The binder covers a loop-rich surface of the probable endolytic peptidoglycan transglycosylase RlpA from Actinomadura craniellae, where aromatic rings lie among charged side chains and stretches of exposed backbone. The binder is an antibody Fv, its heavy and light chains each numbered sequentially.

Target: MVAKPRKPPSRYRVVRSGSCRASYYWEAQATASGERFDPNELTAAHRTLPLNSRVRVTNPGNGDSVVVRINDRGPFTGGRCLDLSRAAMSAIGGTSAGVIPVRYQLLGRT

Starting design: VH: EVQLQESGAELVRPGTSVKMSCKAAGYSFSFSGIGWVKQRPGHGLEWIGDIFPIDGEANYNEKFKGKATLTADTSSSTAYMQLSSLTSEDSALYYCARSLRRSGSPFGYWGQGTLVTVSA VL: DIVMTQSPASLSASVGETVTITCRASENIDKFLTWYQQKQGKSPQLLVYNANLLAEGVPSRFSGSGSGTQFSLKINSLQPEDFGSYYCQHLGLNSWTFGTGTKLEIK

Co-folded model of the target and the binder:
Amino acid sequence: MVAKPRKPPSRYRVVRSGSCRASYYWEAQATASGERFDPNELTAAHRTLPLNSRVRVTNPGNGDSVVVRINDRGPFTGGRCLDLSRAAMSAIGGTSAGVIPVRYQLLGRT
Amino acid sequence: EVQLQESGAELVRPGTSVKMSCKAAGYSFSFSGIGWVKQRPGHGLEWIGDIFPIDGEANYNEKFKGKATLTADTSSSTAYMQLSSLTSEDSALYYCARSLRRSGSPFGYWGQGTLVTVSA
Amino acid sequence: DIVMTQSPASLSASVGETVTITCRASENIDKFLTWYQQKQGKSPQLLVYNANLLAEGVPSRFSGSGSGTQFSLKINSLQPEDFGSYYCQHLGLNSWTFGTGTKLEIK
Repeated sequence: MVAKPRKPPSRYRVVRSGSCRASYYWEAQATASGERFDPNELTAAHRTLPLNSRVRVTNPGNGDSVVVRINDRGPFTGGRCLDLSRAAMSAIGGTSAGVIPVRYQLLGRT
Repeated sequence: EVQLQESGAELVRPGTSVKMSCKAAGYSFSFSGIGWVKQRPGHGLEWIGDIFPIDGEANYNEKFKGKATLTADTSSSTAYMQLSSLTSEDSALYYCARSLRRSGSPFGYWGQGTLVTVSA
Repeated sequence: DIVMTQSPASLSASVGETVTITCRASENIDKFLTWYQQKQGKSPQLLVYNANLLAEGVPSRFSGSGSGTQFSLKINSLQPEDFGSYYCQHLGLNSWTFGTGTKLEIK
């Protein structure tokens, strides 16, 4: 029996990591990158992470992760550092709670 | 449509407390931040703090810690601000405002303001 | 603490003129600058956020610009409804400082 070929895994290195609480949003509006916000895309807001960077966000409560693209700025209130799109928060099981602790990793290419 | 209805004007004595309300409609109250802003003639606008209703997390301007207490009741879609130990410097128009996004973002929607007058 | 200073404090202009209001931050605030309009006797209203993004429903005659410490709000071809007060605001971590305000008066 011959197993189907697999794509090589993408190579990433963790450039920076941290923890904070994440919330989410879904209302349409312009983002800091100038694009239209789409709650169904895997995106997030962060105060300082580079726009268009990729960030792995992990819910430590269930171990689920999602990779988001940073396309917006905020939140500007203590204890939270990420506002996820609705799709991103759903992918890590946080929509009911509304605000969850997360670990995050800024990804770069090796 | 987003609406924020604040409670009526208050005439109060120094040294007392006052609690004002901000009733929200037209959006998911639990999942959007509410901020409070003070306006005095000659002093412009001052941010007091904000609250995220679903978890009750409040953040304050350092100037207003101990003066203002922010709470929210998700069952009635109402945010509250209490001001304590009132002085004449607390006489002002107080706005509630909803963040454009969930929290910590620009204020996209404003109530009409609650006038507080502190008078001996 | 960040100080937000607006210039001018007051300004008289005629309908149809173009005016520019400035806001200076005491330290680098990147593009985290918001503009509000407050008409006499009314609540403030959001005009511009992230220095240059127009809020929904704001006419294109308004434009914001700047980054770092120097920001401007430009109003092309003033209309009667544009008179009132304008406030900038810095959005920082738990430090949401309003500017000193600019009153825009007719004539």

Nothing here is measured: all structures and all effects on binding are a model's predictions. Each mutant is compared with the parent, the best design up to that point.

## Heavy 103 and light 91

Heavy S103 hydrogen-bonds to target R80, and light L91 rests against target F76. What happens with rings at both sites, in heavy S103H/light L91F?

The mutant ranks far lower, and the model cannot place it reliably. Crowding is plausible, but neither substitution can be singled out.

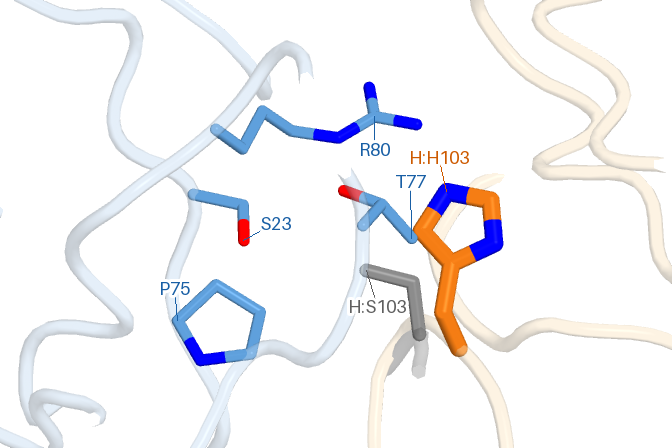
Heavy S103H near target S23, P75, T77 and R80, with the old side chain gray, the new one orange and target residues blue. Dashes in these pictures mark polar contacts in a single prediction; some don't hold up in repeat predictions, and the text doesn't count them.

## Heavy 54

Heavy I54, in CDR-H2, only grazes target A97 and V99. How does the larger side chain of heavy I54W fare?

It is predicted to impair binding. The tryptophan lies against both residues and hydrogen-bonds to the A97 backbone, but heavy F52 leaves target S23 and heavy R102 loses its packing against target Y25. The added bulk may unsettle its neighbours.

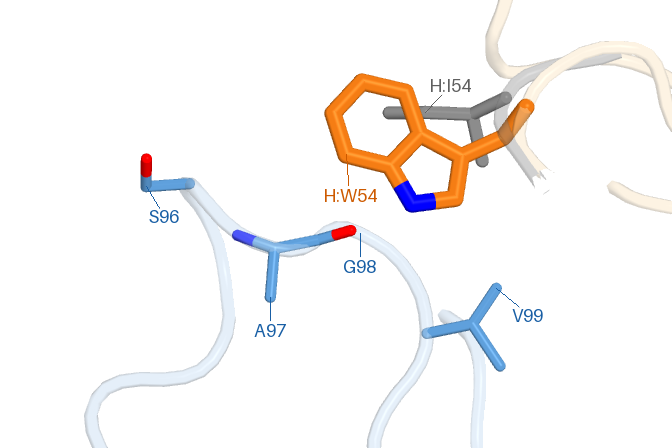
Heavy I54W beside target S96, A97, G98 and V99.

## Heavy 52 and light 32

Heavy F52 covers target S23, R80 and V99, while light F32 meets target R73 and F76. What does the more polar pair heavy F52N/light F32Y do?

The modelled interaction gets weaker. Light Y32 keeps its packing and adds a hydrogen bond to the target R47 backbone, but heavy N52 hardly reaches R80 and V99. Losing the heavy-chain ring may be the cost, though it is not tested alone.

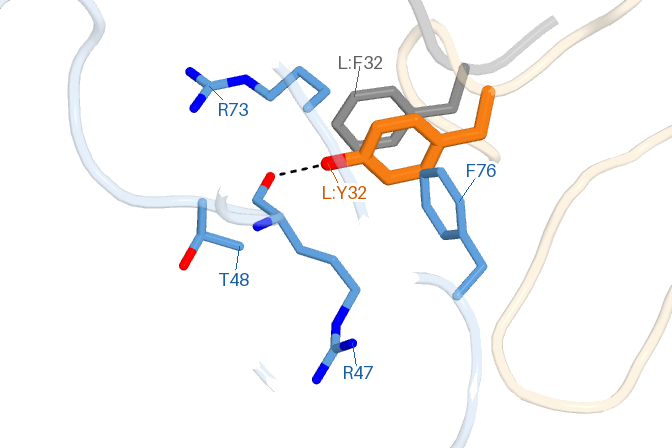
Light F32Y among target R47, T48, R73 and F76.

## Heavy 101

Heavy R101, in CDR-H3, leans on target Y25 and forms a salt bridge with target D72. What follows when heavy R101S removes the charge?

The mutant outperforms in silico and becomes the parent. The serine settles against target W26 and E27, and light W96 gains contact with target T77. A short side chain may let the loop sit more comfortably, outweighing the lost salt bridge.

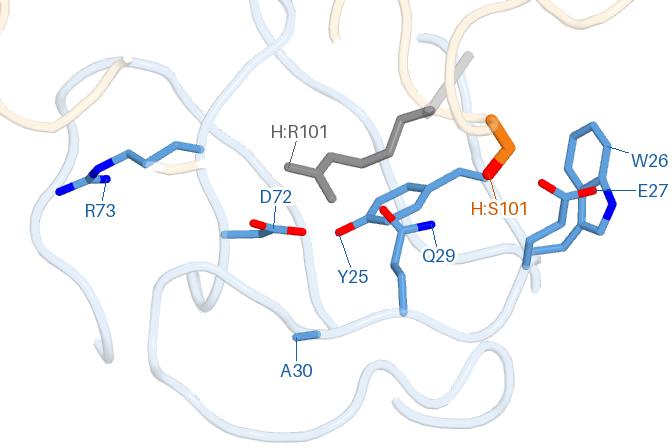
Heavy R101S with target Y25, W26, E27, Q29 and D72.

## Heavy 103

In this parent, heavy S103 hydrogen-bonds to target S23 and R80. How does an arginine, heavy S103R, compare?

It ranks lower. The arginine lies along target T77 and R80, replacing the hydrogen bonds with a positive charge beside another positive charge. The site seems to suit a small polar group.

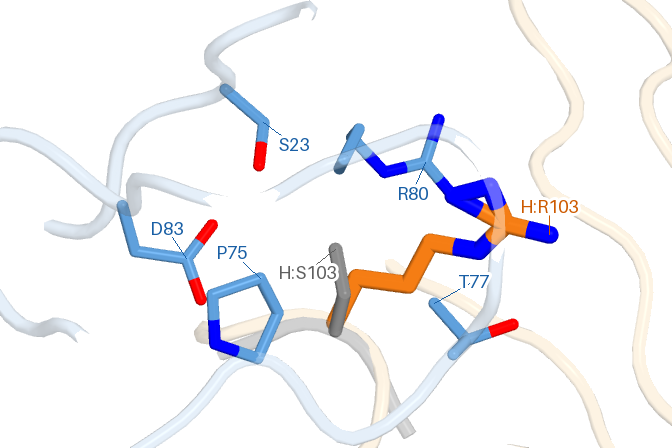
Heavy S103R near target S23, T77, R80 and D83.

## Heavy 103 with light 91

The parent still has heavy S103 bonded to target S23 and R80, and light L91 against target F76. Does a branched isomer of leucine alter the picture, in heavy S103R/light L91I?

This pair is predicted to impair binding severely. Light I91 still touches F76, but heavy R103 now reaches target D72 and the backbones of A30 and F76, while heavy E57 loses its salt bridge to target R21. The pose appears to shift, so the new bonds may come at the expense of the overall fit.

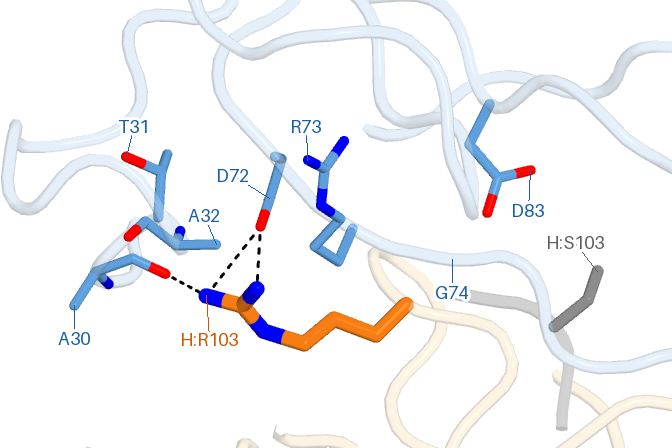
Heavy S103R near target A30, D72 and R73, with the old binder laid onto the new pose.

## Heavy 28 and 98

Heavy S28 touches target W26, and heavy R98 pairs with target E27. What comes of making both nonpolar, with heavy S28A/R98F?

The mutant underperforms badly in silico, with no dependable binding geometry. Phenylalanine cannot replace the salt bridge, a plausible cause, although the alanine may also contribute.

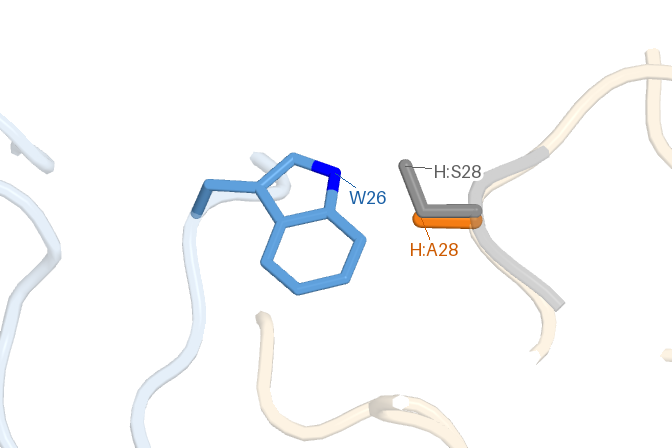
Heavy S28A beside target W26, with the variant laid onto the earlier design's pose.

## Light 49 and 94

Light Y49, a framework residue, hydrogen-bonds to the target A30 backbone. Light N94 touches target T77 and bonds to the G78 backbone. Where does light Y49R/N94Y rank?

Higher, and both substitutions are carried forward in the new parent. Light R49 keeps the A30 bond and adds a salt bridge to target D72, the former partner of heavy R101. Light Y94 exchanges its hydrogen bond for packing against G78. The charge pair is an attractive explanation, but the two effects cannot be separated.

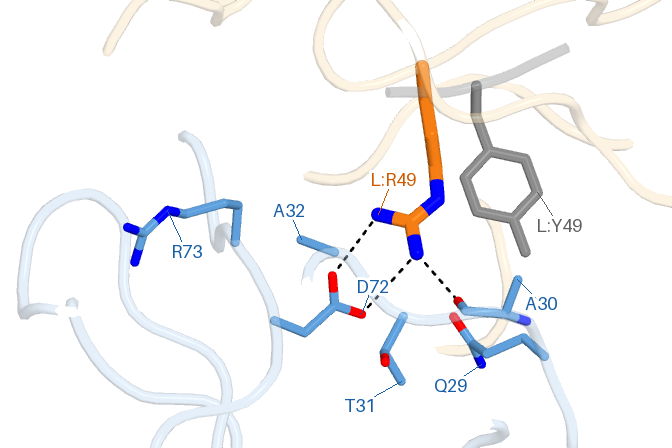
Light Y49R near target A30, T31, D72 and R73.

## Light 93

Light L93, in CDR-L3, nestles against target R47, T77 and G78 and shares a backbone hydrogen bond with G78. With an arginine nearby, what does light L93D do?

The modelled interaction gets much weaker, and no trustworthy pose emerges. Any attraction to R47 apparently fails to repay the loss of leucine's nonpolar surface.

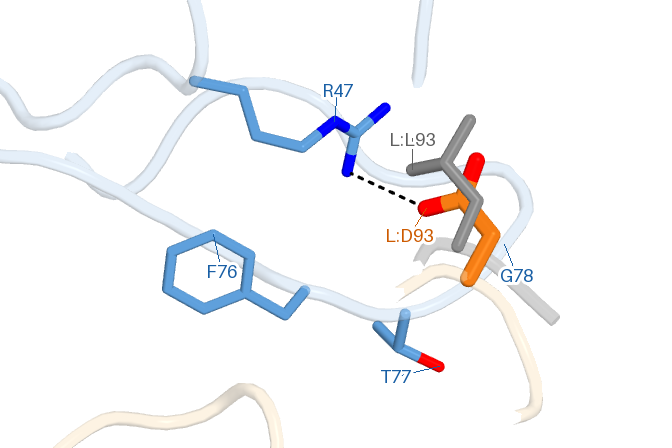
Light L93D with target R47, F76, T77 and G78.

## Heavy 27 and light 32

Heavy Y27 just brushes target E27, and light F32 now sits against target R47 and F76. How are two positive charges, heavy Y27R/light F32K, received?

The mutant falls far below the parent in the ranking. Heavy R27 finds no lasting partner, and light K32 retains only F76. A lysine near R47 may be unwelcome, but either substitution could be responsible.

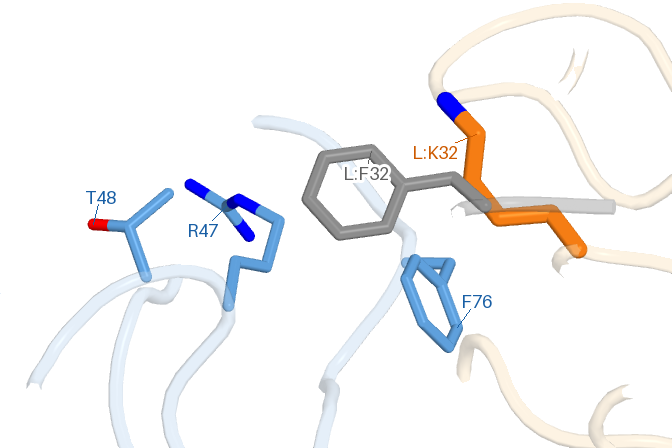
Light F32K near target R47, T48 and F76.

## The hydroxyl at heavy 103

Heavy S103 now bonds to target R80 through both backbone and side chain. What is the effect of removing only its hydroxyl, with heavy S103A?

Predicted binding is greatly impaired. The alanine makes only glancing contact with target P75, F76, R80 and D83, and the hydrogen bonds are gone. Small size is apparently not enough here.

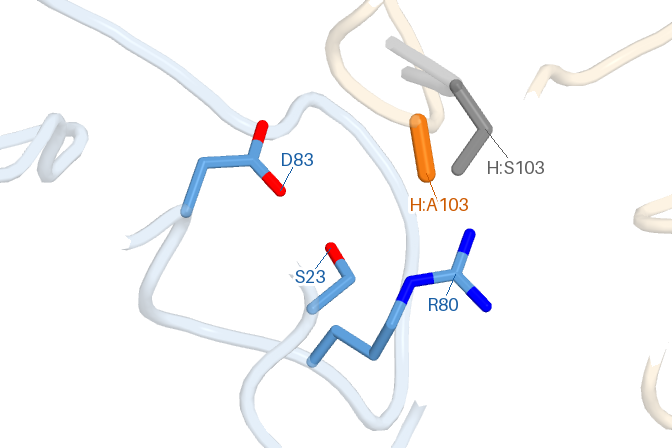
Heavy S103A near target S23, R80 and D83.

## The backbone at light 93

Light L93 meets target G78 through its backbone, as well as resting against R47, T77 and G78. How does the rigid ring of light L93P behave?

It ranks much lower. The backbone bond survives, but the packing disappears and heavy S103 loses its bonds to target R80. As with aspartate, the missing leucine side chain seems to matter, and proline may also reshape the loop.

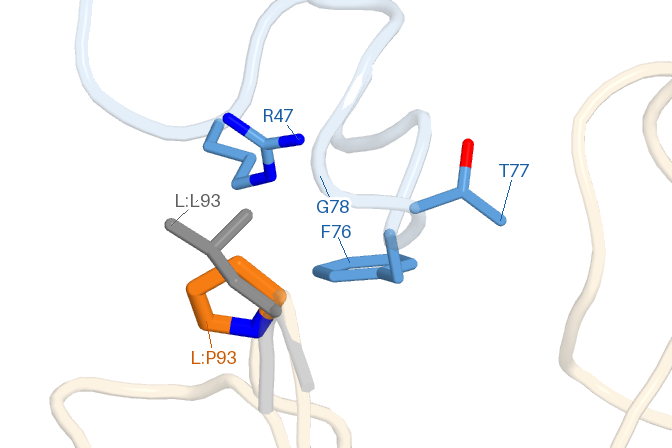
Light L93P beside target R47, F76, T77 and G78.

## Light 96

Light W96 lies against target F76 and hydrogen-bonds to its backbone. Is one aromatic interchangeable with another, in light W96F?

The mutant underperforms by a wide margin in silico, and its placement is uncertain. Phenylalanine is smaller and lacks the indole NH, so both packing and hydrogen bonding probably suffer.

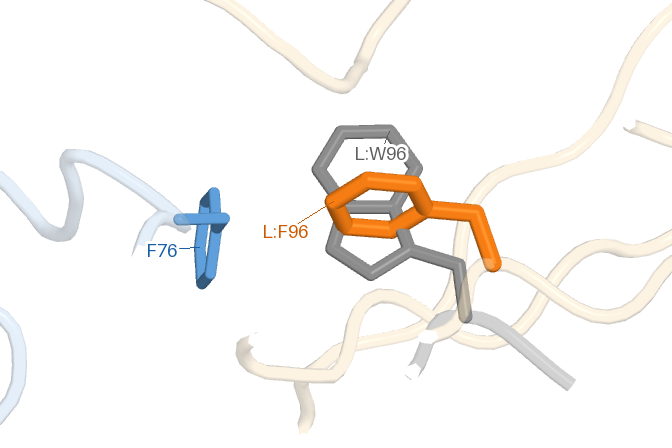
Light W96F next to target F76.

## Light 92 and 93

Light G92 skims target F76, next to light L93 on target R47, T77 and G78. What if the leucine moves one place along, as in light G92L/L93N?

The modelled interaction weakens sharply. Neither new residue holds a consistent contact, and light W96 loses its bond to the F76 backbone. This fits a need for leucine at light 93, though replacing the flexible glycine may distort the loop too.

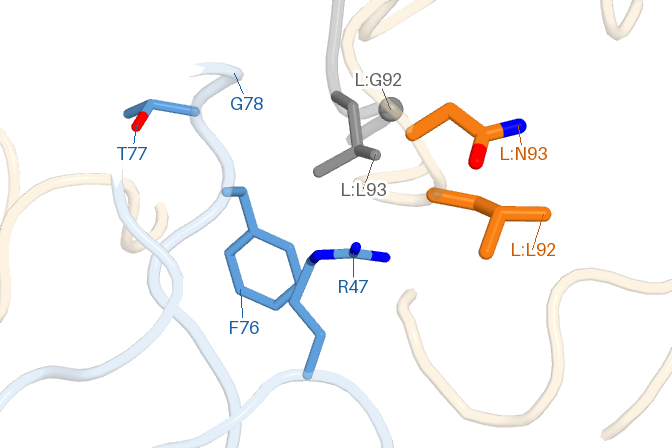
Light G92L/L93N with target R47, F76, T77 and G78.

## Heavy 54 and light 56

Heavy I54 sits at the fringe of target A97 and V99, and light E56 forms a salt bridge with target R36. What results from heavy I54F/light E56R?

The pair is predicted to impair binding heavily. Heavy F54 reaches target G98, but heavy F52 leaves target S23, as it does with tryptophan at heavy 54. Light R56 has no stable partner. Both added bulk and charge reversal may contribute.

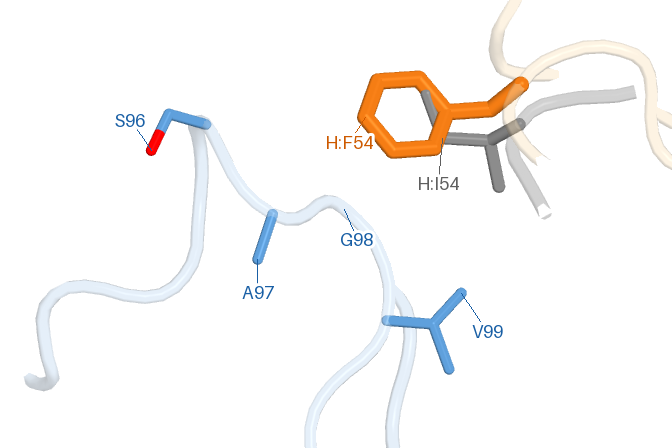
Heavy I54F beside target S96, A97, G98 and V99.

## Heavy 103 and light 96

Heavy S103 bonds to target R80, and light W96 holds target F76. How do a polar amide and an aliphatic chain, heavy S103N/light W96L, serve instead?

They rank far lower, leaving the model unsure of the pose. Each position also loses ground when changed alone to other residues, so both substitutions are suspect.

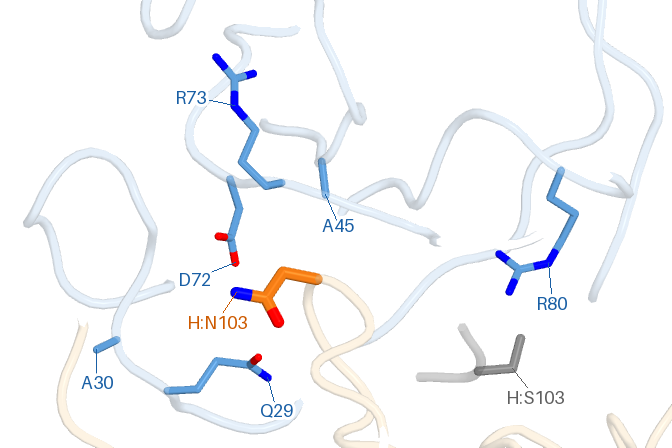
Heavy S103N near target D72, R73 and R80, with the variant laid onto the earlier design's pose.

## Heavy 101 and light 50

Heavy S101 now touches target E27 and hydrogen-bonds to Q29, while light N50 lies against target R73. What does heavy S101V/light N50K bring?

A large drop in the ranking, with no well-defined complex. Valine cannot make serine's side-chain hydrogen bond, and lysine would put a positive charge near R73, but their shares are unknown.

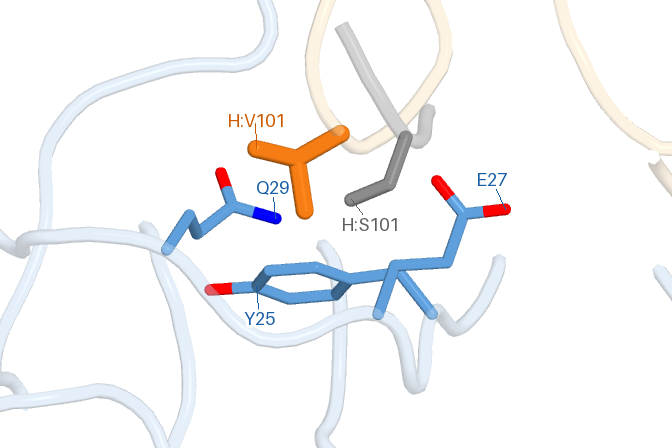
Heavy S101V near target Y25, E27 and Q29, with the variant laid onto the earlier design's pose.

## What this target wants

The best design carries heavy R101S and light Y49R/N94Y. It ranks far above the start, and its predicted interface is moderately confident.

Final design: VH: EVQLQESGAELVRPGTSVKMSCKAAGYSFSFSGIGWVKQRPGHGLEWIGDIFPIDGEANYNEKFKGKATLTADTSSSTAYMQLSSLTSEDSALYYCARSLSRSGSPFGYWGQGTLVTVSA VL: DIVMTQSPASLSASVGETVTITCRASENIDKFLTWYQQKQGKSPQLLVRNANLLAEGVPSRFSGSGSGTQFSLKINSLQPEDFGSYYCQHLGLYSWTFGTGTKLEIK

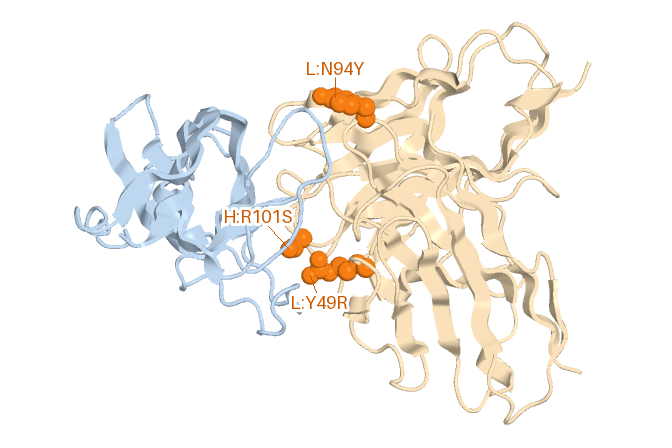
The whole final complex, with the target pale blue, the binder pale orange and side chains that differ from the start as orange spheres.

The predictions favor a close fit to the target loop from F76 to R80. The clearest preferences, each supported by single substitutions, are tryptophan at light 96 to cover F76 and bond to its backbone, leucine at light 93 against R47, T77 and G78, and a small hydroxyl side chain at heavy 103 for R80. At heavy 101, serine is preferred to arginine.

Around this core, the favored design matches charges: light R49 and heavy R102 with target D72, heavy R98 with target E27, heavy D55 and E57 with target R21, and light E56 with target R36. Heavy F31 and F52 and light F32, L91 and Y94 supply packing. These roles rest on modelled contacts or paired substitutions and are less certain.

The predictions argue against large aromatics at heavy 54, positive charges beside the target's arginines, and giving up established packing for a new polar contact. An added hydrogen bond or salt bridge appears useful only when the rest of the interface stays seated.